Nanobody design review: the DRBM domain of Ribonuclease 3

This site on the DRBM domain of Pediococcus pentosaceus Ribonuclease 3 poses a mixed chemical problem. Leucines from helices and a strand lie among lysines, arginines and polar loop groups, so a binder has to cover greasy surface while leaving its charged and polar neighbours with water or hydrogen-bond partners.

Target sequence: DHKSELQELLQKNGDVEIDYELVSEEGPENDLIFTVSVTADHKKLATGTGHSKKVAEQNAANQALQLLRR

Starting nanobody: EVQLVESGGGLVKPGGSLRLSCAASGFLSDFYAMAWFRQAPGKEREFVSAILIGFIIHYADSVKGRFTISRDNAKNSLYLQMNSLRAEDTAVYYCAAAEDLYVKYDSEGGYAYWGQGTLVTVSS

This is the structural model for those sequences.
């Protein structure tokens, strides 16, 4: 679960407020693509996309992990 | 206009220490990333260390255990404590910053703001 992994990474050093925000919805009426951003203490970390808000959130968290780890 | 100003470079013998500073001016900003890169004569600029979102820290393997990056949020300043210096650490050291980071932190292409550099010479 990428969201759980991101929370663990970010909160290792203290309380950090993590928020997921819907940025956009695009596409045909029956096939919307959601874009979600993830922020930490109001600083944007990454975005993700998906066919549901939940999938977009997981992909945003995964992208943030890829940028912050290794 | 954002300006990064490095200081603290100089001549030091092998095994010695130096502390570099980088002050940001021109606006108050919560940079996604701040980093040190270095460029030895005749070589490409290479990653040294970065601090991401104020607390996630990475080092190049060549400096791990000898260099320590830190940030003073109140002074909007970045530091690099360099211990156990070696001749191969001789380089111009650059401070860099990114408000957003869209490529990996060890790629210079991800940083929009750069200082002028400060020369560190490690020689007997």
């Amino acid at each position: 679960d990428h969201k759980s992994e991101l929370q663990e990474l970010l909160q290792k050093n203290g309380d950090v407020e993590i928020d997921y925000e819907l940025v956009s919805e695009e596409g045909p009426e029956n096939d919307l693509i959601f874009t979600v951003s993830v922020t930490a203490d109001h600083k944007k970390l990454a975005t993700g996309t998906g066919h549901s808000k939940k999938v977009a959130e997981q992909n945003a968290a995964n992208q943030a992990l890829q940028l912050l780890r290794r | 206009e954002v300006q990064l100003v490095e200081s603290g470079g100089g001549l030091v013998k092998p095994g010695g220490s130096l502390r570099l500073s980088c002050a940001a001016s021109g606006f108050l900003s919560d940079f996604y990333a701040m980093a040190w890169f270095r460029q030895a004569p005749g070589k490409e600029r290479e990653f040294v260390s970065a601090i991401l979102i104020g607390f996630i820290i990475h080092y190049a393997d060549s400096v791990k255990g000898r260099f320590t990056i830190s940030r003073d949020n109140a002074k909007n300043s970045l530091y690099l404590q360099m211990n156990s210096l070696r001749a191969e650490d001789t380089a111009v050291y650059y401070c860099a910053a990114a408000e957003d980071l869209y490529v990996k932190y060890d790629s210079e292409g991800g940083y929009a703001y750069w200082g002028q550099g400060t020369l560190v010479t490690v020689s007997s």

All complexes here are computer models, and the outcomes drawn from them are predictions rather than measurements. Numbering is sequential along each chain and follows no antibody scheme. Each step is compared with the baseline, the best design up to that point.

1. F55G removes a CDR2 ring that rests against target L10 and N13. The result is a predicted gain, and the swap is kept. The backbones of binder G54 and G55 now hydrogen-bond to target N13, while binder I53 moves from target L68 to L45. Glycine probably lets the loop approach closely enough to use its main chain.

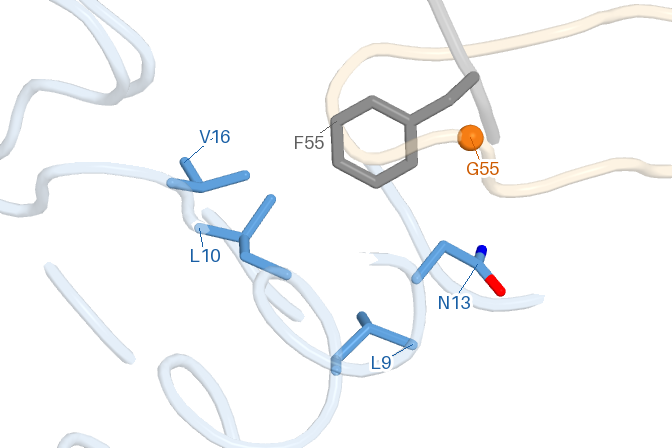
F55G beside target L9, L10, N13 and V16, with the old side chain gray, the new residue orange and target residues blue. Dashes in these pictures mark polar contacts in a single prediction; the description keeps to bonds found in a majority of the models.

2. V103H puts an imidazole in CDR3, where valine only grazes target L67. A large predicted loss follows. The model finds no reliable pose, which so marginal a contact does not explain.

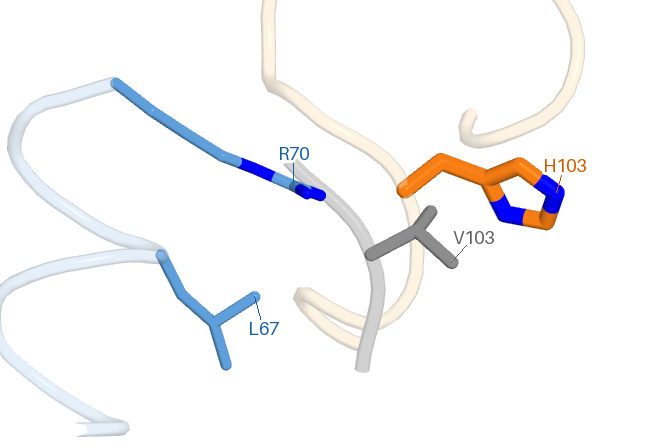
V103H with target L67 and R70.

3. K104R changes a CDR3 lysine that hydrogen-bonds to the backbone of target Q66, R69 and R70. The predicted loss is large, and the binder's placement becomes uncertain. Since the charge is conserved, geometry is the likely issue: a compact ammonium group may fit among backbone carbonyls where a broad, flat guanidinium cannot.

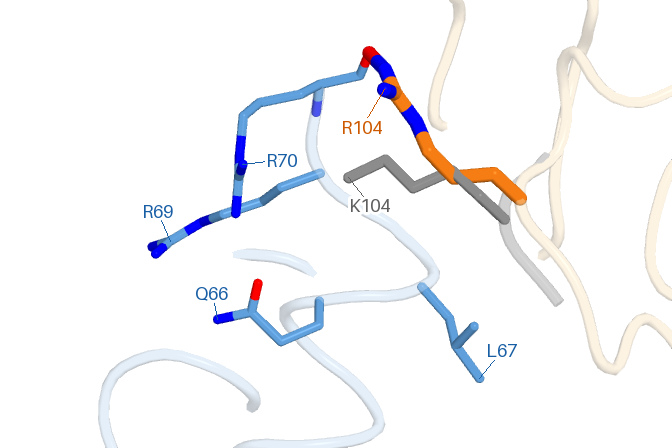
K104R with target Q66, L67, R69 and R70.

4. H58M and D100Q come together. In CDR2, H58 hydrogen-bonds to the backbone of target L68 and lies against R69 and R70, while D100 in CDR3 brushes target K44. The pair gives a large predicted loss and no dependable complex. Methionine cannot supply histidine's hydrogen bond, a plausible cause, though neither swap is isolated.

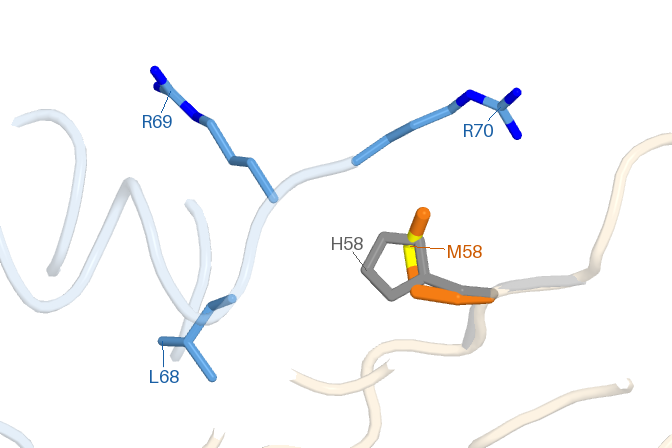
H58M laid onto the earlier pose, with target L68, R69 and R70.

5. I53L and G54N alter neighbours in CDR2. I53 contacts target A40, K43 and L45, and the G54 backbone bonds to target N13. This is a large predicted loss, with no settled pose. Either the shifted branch at 53 or the added side chain at 54 could distort a closely fitted turn.

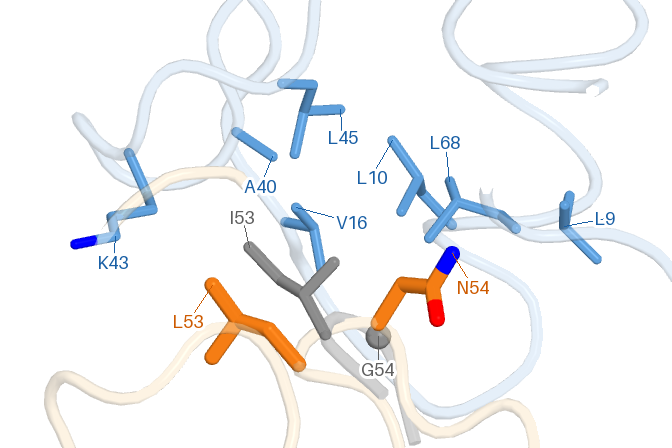
G54N and I53L laid onto the earlier pose, with target residues including A40, K43 and L45.

6. Y32F removes the hydroxyl from a CDR1 ring lying on target L45 and L68, and V103N makes the light CDR3 contact with target L67 polar. Together they bring a large predicted loss. Without a trustworthy pose, the missing hydroxyl and the new amide remain equally possible causes.

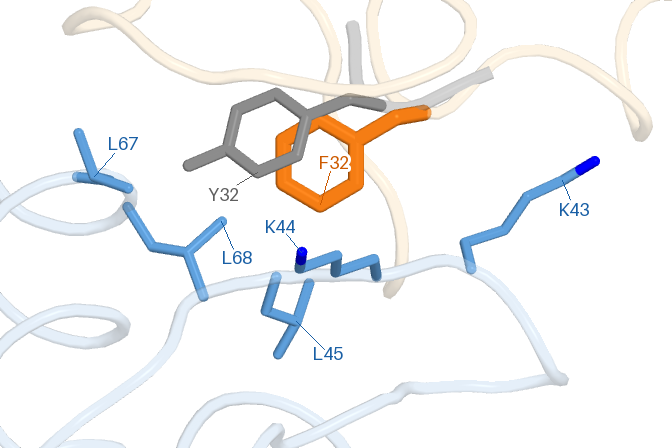
Y32F with target K43, K44, L45, L67 and L68.

7. Y105E exchanges a CDR3 ring that covers target L68, R69 and R70 for a carboxylate. The outcome is a large predicted loss, and the binder no longer docks convincingly. Opposite charge near the arginines apparently cannot replace a broad packing surface.

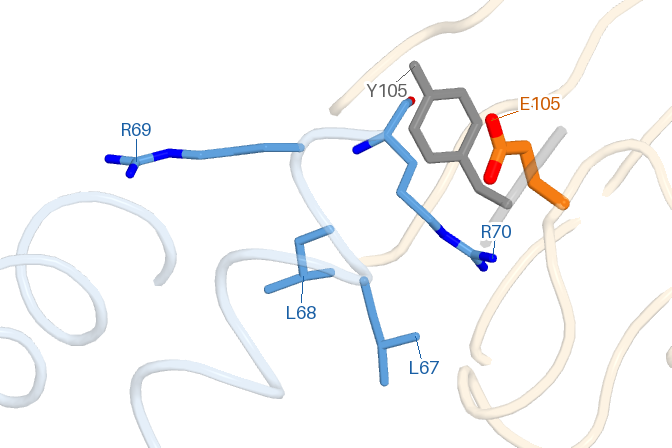
Y105E with target L67, L68, R69 and R70.

8. D100E and V103Y enlarge two CDR3 residues that skim target K44 and L67, respectively. They yield a predicted gain, and both enter the baseline. E100 has no steady contact and Y103 still only skims L67, but binder L101 now packs against target L45 and L67, while binder K104 loses its bond to target R70. The benefit may be indirect, through loop shape, and cannot be assigned to either swap.

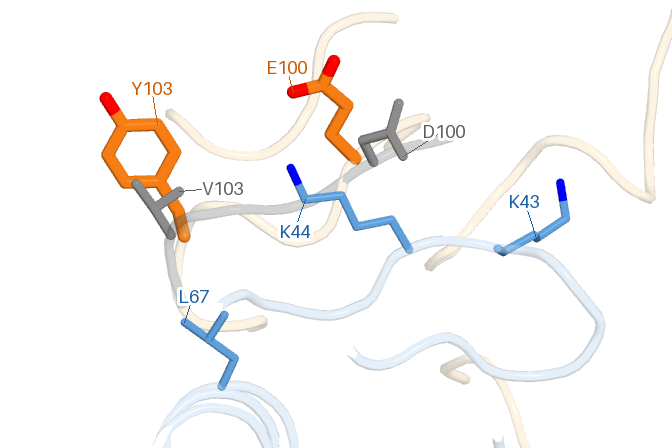
V103Y and D100E with target K43, K44 and L67.

9. L52Q and G55Q place two amides in CDR2, where L52 sits on target L68 and the G55 backbone bonds to target N13. A large predicted loss results, leaving the pose unresolved. Losing the leucine pairing or crowding the turn could each account for it.

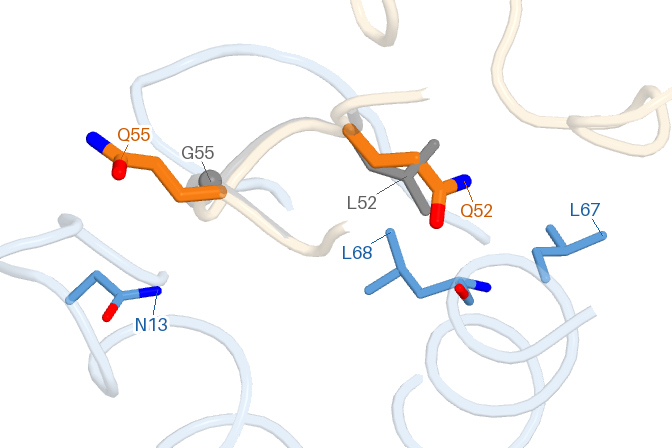
G55Q and L52Q with target N13, L67 and L68.

10. S29P replaces a CDR1 serine that scarcely reaches target K43. The predicted loss is large. Proline makes no lasting target contact, so the contacts say little; its restricted backbone may disturb the shape of CDR1.

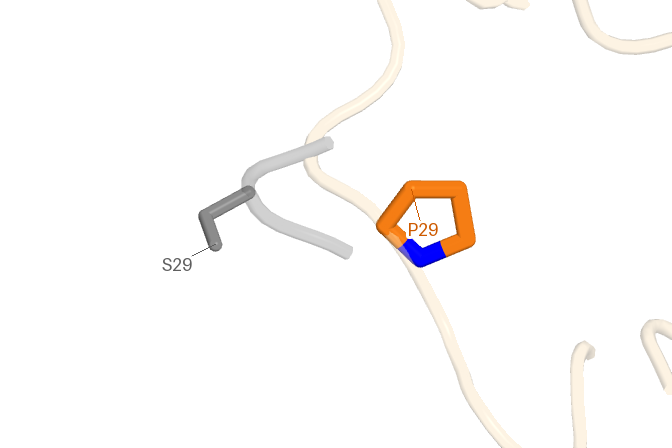
S29P, with the old binder laid onto the new pose and no target residue near enough to draw.

11. F31L in CDR1 and Y102S in CDR3 remove rings that lightly touch target K43 and L67, respectively. The pair earns a predicted gain and is carried forward. Both new residues stay peripheral, while binder D30 gains packing against target K43 and binder I53 leaves target A40. Neither ring seems necessary, but these shifts do not clearly explain the gain.

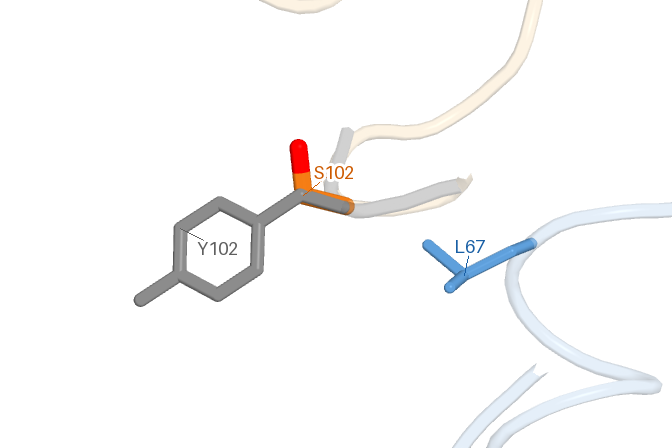
Y102S with target L67.

12. H58F changes the histidine bonded to the backbone of target L68, and L101V shortens a CDR3 leucine touching target L45, L67 and L68. The variant shows a large predicted loss and no credible pose. Phenylalanine lacks a side-chain donor and valine has less reach, so either or both may be responsible.

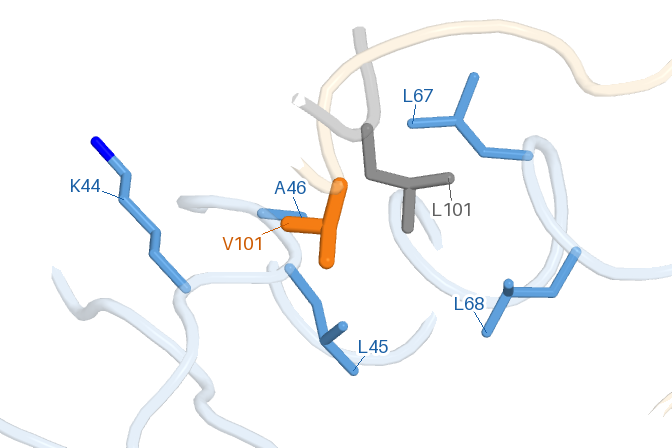
L101V laid onto the earlier pose, with target K44, L45, A46, L67 and L68.

13. Y32W and Y105D replace two binder tyrosines. Y32 lies along target K43, K44 and L45 and bonds to the K44 backbone, while Y105 rests on target R69 and R70. The predicted loss is large, with no reliable placement. An acid at 105 echoes step 7, though tryptophan's bulk may contribute.

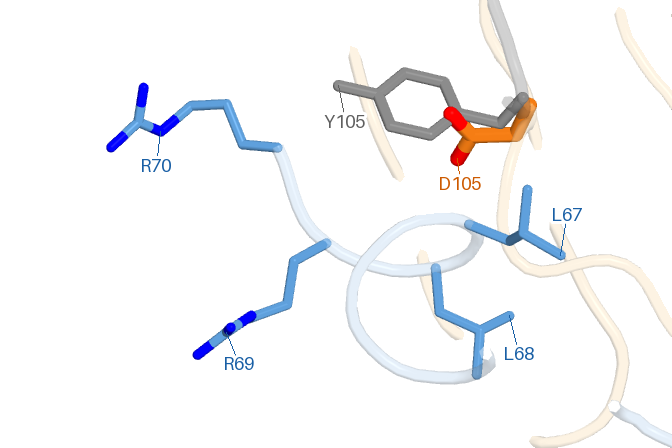
Y105D laid onto the earlier pose, with target L67, L68, R69 and R70.

14. Y105Q substitutes a neutral amide for the ring against target R69 and R70. It produces a large predicted loss and an uncertain complex. Because glutamine and glutamate both fare badly, the missing tyrosine is a likelier cause than charge.

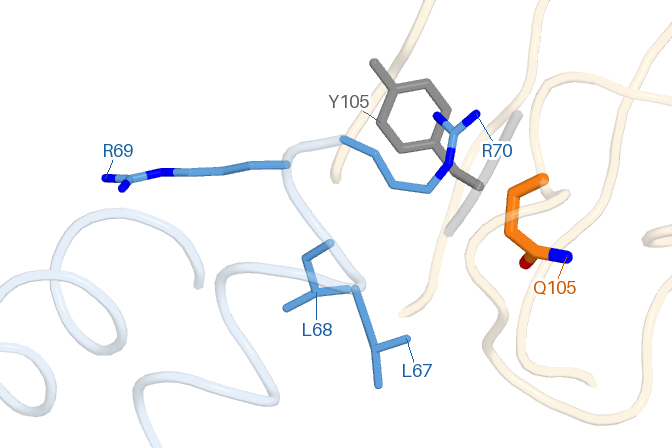
Y105Q with target L67, L68, R69 and R70.

15. H58R lengthens the CDR2 residue that bonds to target L68 and leans on R69 and R70. This gives a predicted loss. Arginine keeps the backbone bond and the R70 contact but leaves R69, and binder G54 loses its bond to target N13, among other shifts. A donor may preserve the pose, while extra length and positive charge probably suit the arginine-rich surroundings poorly.

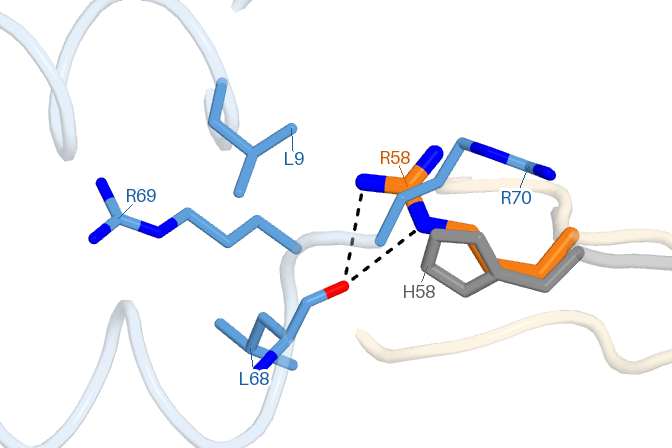
H58R with target L9, L68, R69 and R70.

16. Y32I puts a branched aliphatic chain in place of the CDR1 ring that spans target K43 to L45 and bonds to the K44 backbone. A predicted gain makes this the baseline. I32 keeps the K43 and L45 packing without the hydrogen bond. Some contacts elsewhere lapse, but binder I53 regains target A40, binder K104 packs against target L67, and binder Y105 forms a main-chain bond with that same leucine. The smaller residue may let CDR3 seat more closely.

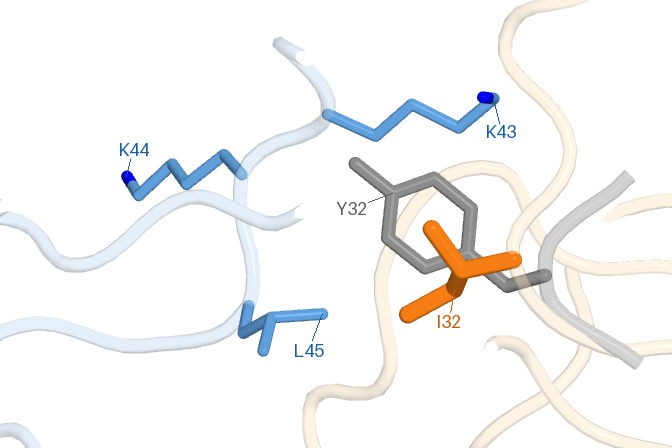
Y32I with target K43, K44 and L45.

17. G55Y adds a ring to the CDR2 position whose backbone bonds to target N13. The result is a predicted loss. Tyrosine reaches target V16, but binder positions 54 and 55 both lose their bonds to N13. As in step 1, backbone access appears to be worth more here than aromatic packing.

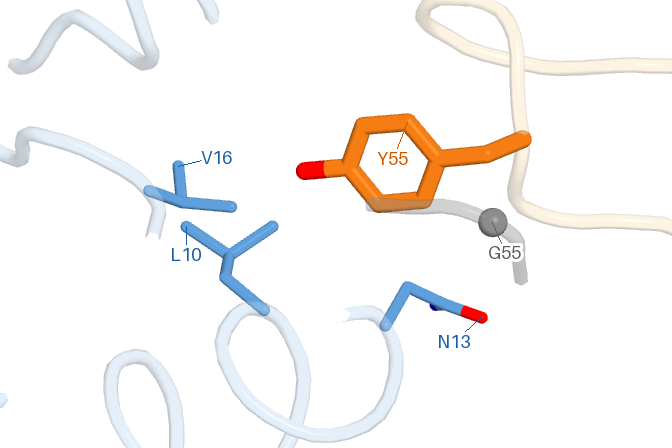
G55Y with target L10, N13 and V16.

18. Y105H installs a smaller ring where tyrosine covers target L68, R69 and R70 and pairs its backbone with that of L67. The swap brings a large predicted loss. Histidine touches only R70, and binder K104 loses its packing on target L67 and its bonds to R69 and R70. Tyrosine probably holds its neighbour in position as well as supplying surface.

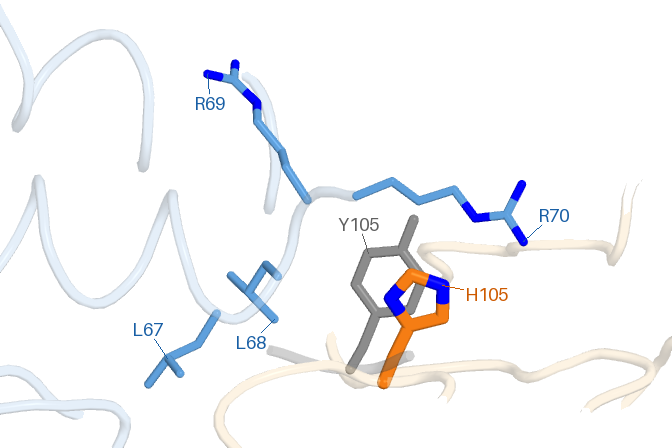
Y105H with target L67, L68, R69 and R70.

19. D30E extends a CDR1 acid at the edge of target K43, and Y105D replaces the tyrosine lying along target L67 to R70. The predicted loss is large. The binder adopts a different pose in which neither new residue holds a steady contact. Losing Y105 is the likelier cause given the single swaps there, though D30E is not tested alone.

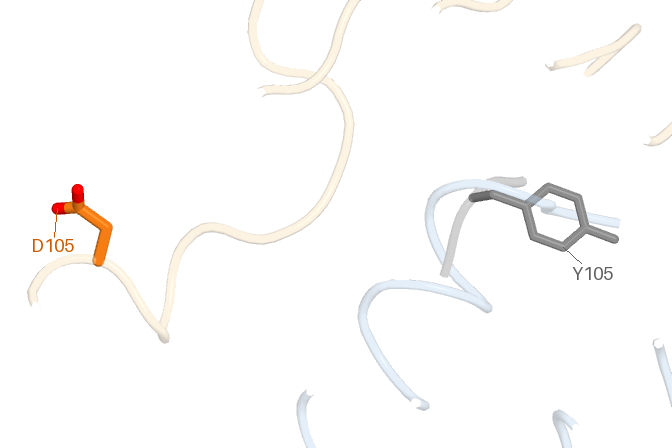
Y105D, with the old binder laid onto the new pose and no target residue near enough to draw.

The best design is the baseline from step 16, a large predicted gain over the start with a confidently modelled interface. It carries F31L, Y32I, F55G, D100E, Y102S and V103Y.

Final nanobody: EVQLVESGGGLVKPGGSLRLSCAASGFLSDLIAMAWFRQAPGKEREFVSAILIGGIIHYADSVKGRFTISRDNAKNSLYLQMNSLRAEDTAVYYCAAAEELSYKYDSEGGYAYWGQGTLVTVSS

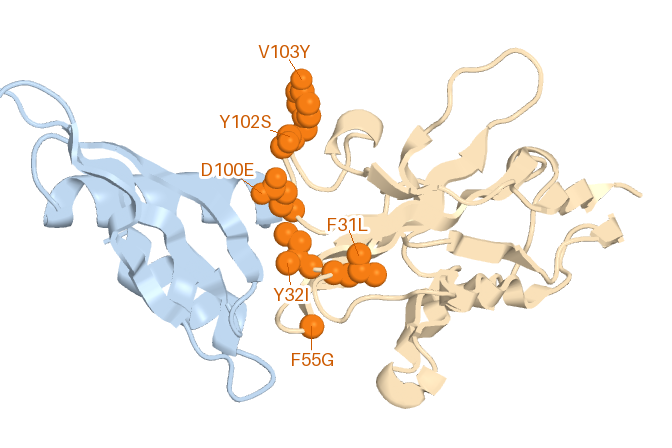
The whole final complex, with the target pale blue, the binder pale orange and side chains that differ from the start as orange spheres.

The predictions favor a binder that grips target L67 to R70 through both backbone bonds and packing. That calls for histidine at binder position 58 and lysine at 104 as hydrogen-bond donors, with tyrosine at 105 as a broad cover. Framework D61 adds a salt bridge to target R70, and framework K64 puts a like charge near it, but neither position is varied.

In CDR2, the models prefer glycines at 54 and 55, which present their backbone to target N13. Aliphatic binder residues cover the rest: I32 on target K43 and L45, L52 on target L68, I53 on target A40 and K43, I56 on target L9, and L101 on target L67.

The predictions argue against phenylalanine or tyrosine at binder position 55, smaller polar or acidic residues at 105, and arginine at 58 or 104. They also disfavor proline at 29 and histidine at 103, so even a position that hardly meets the target should not be assumed free to change.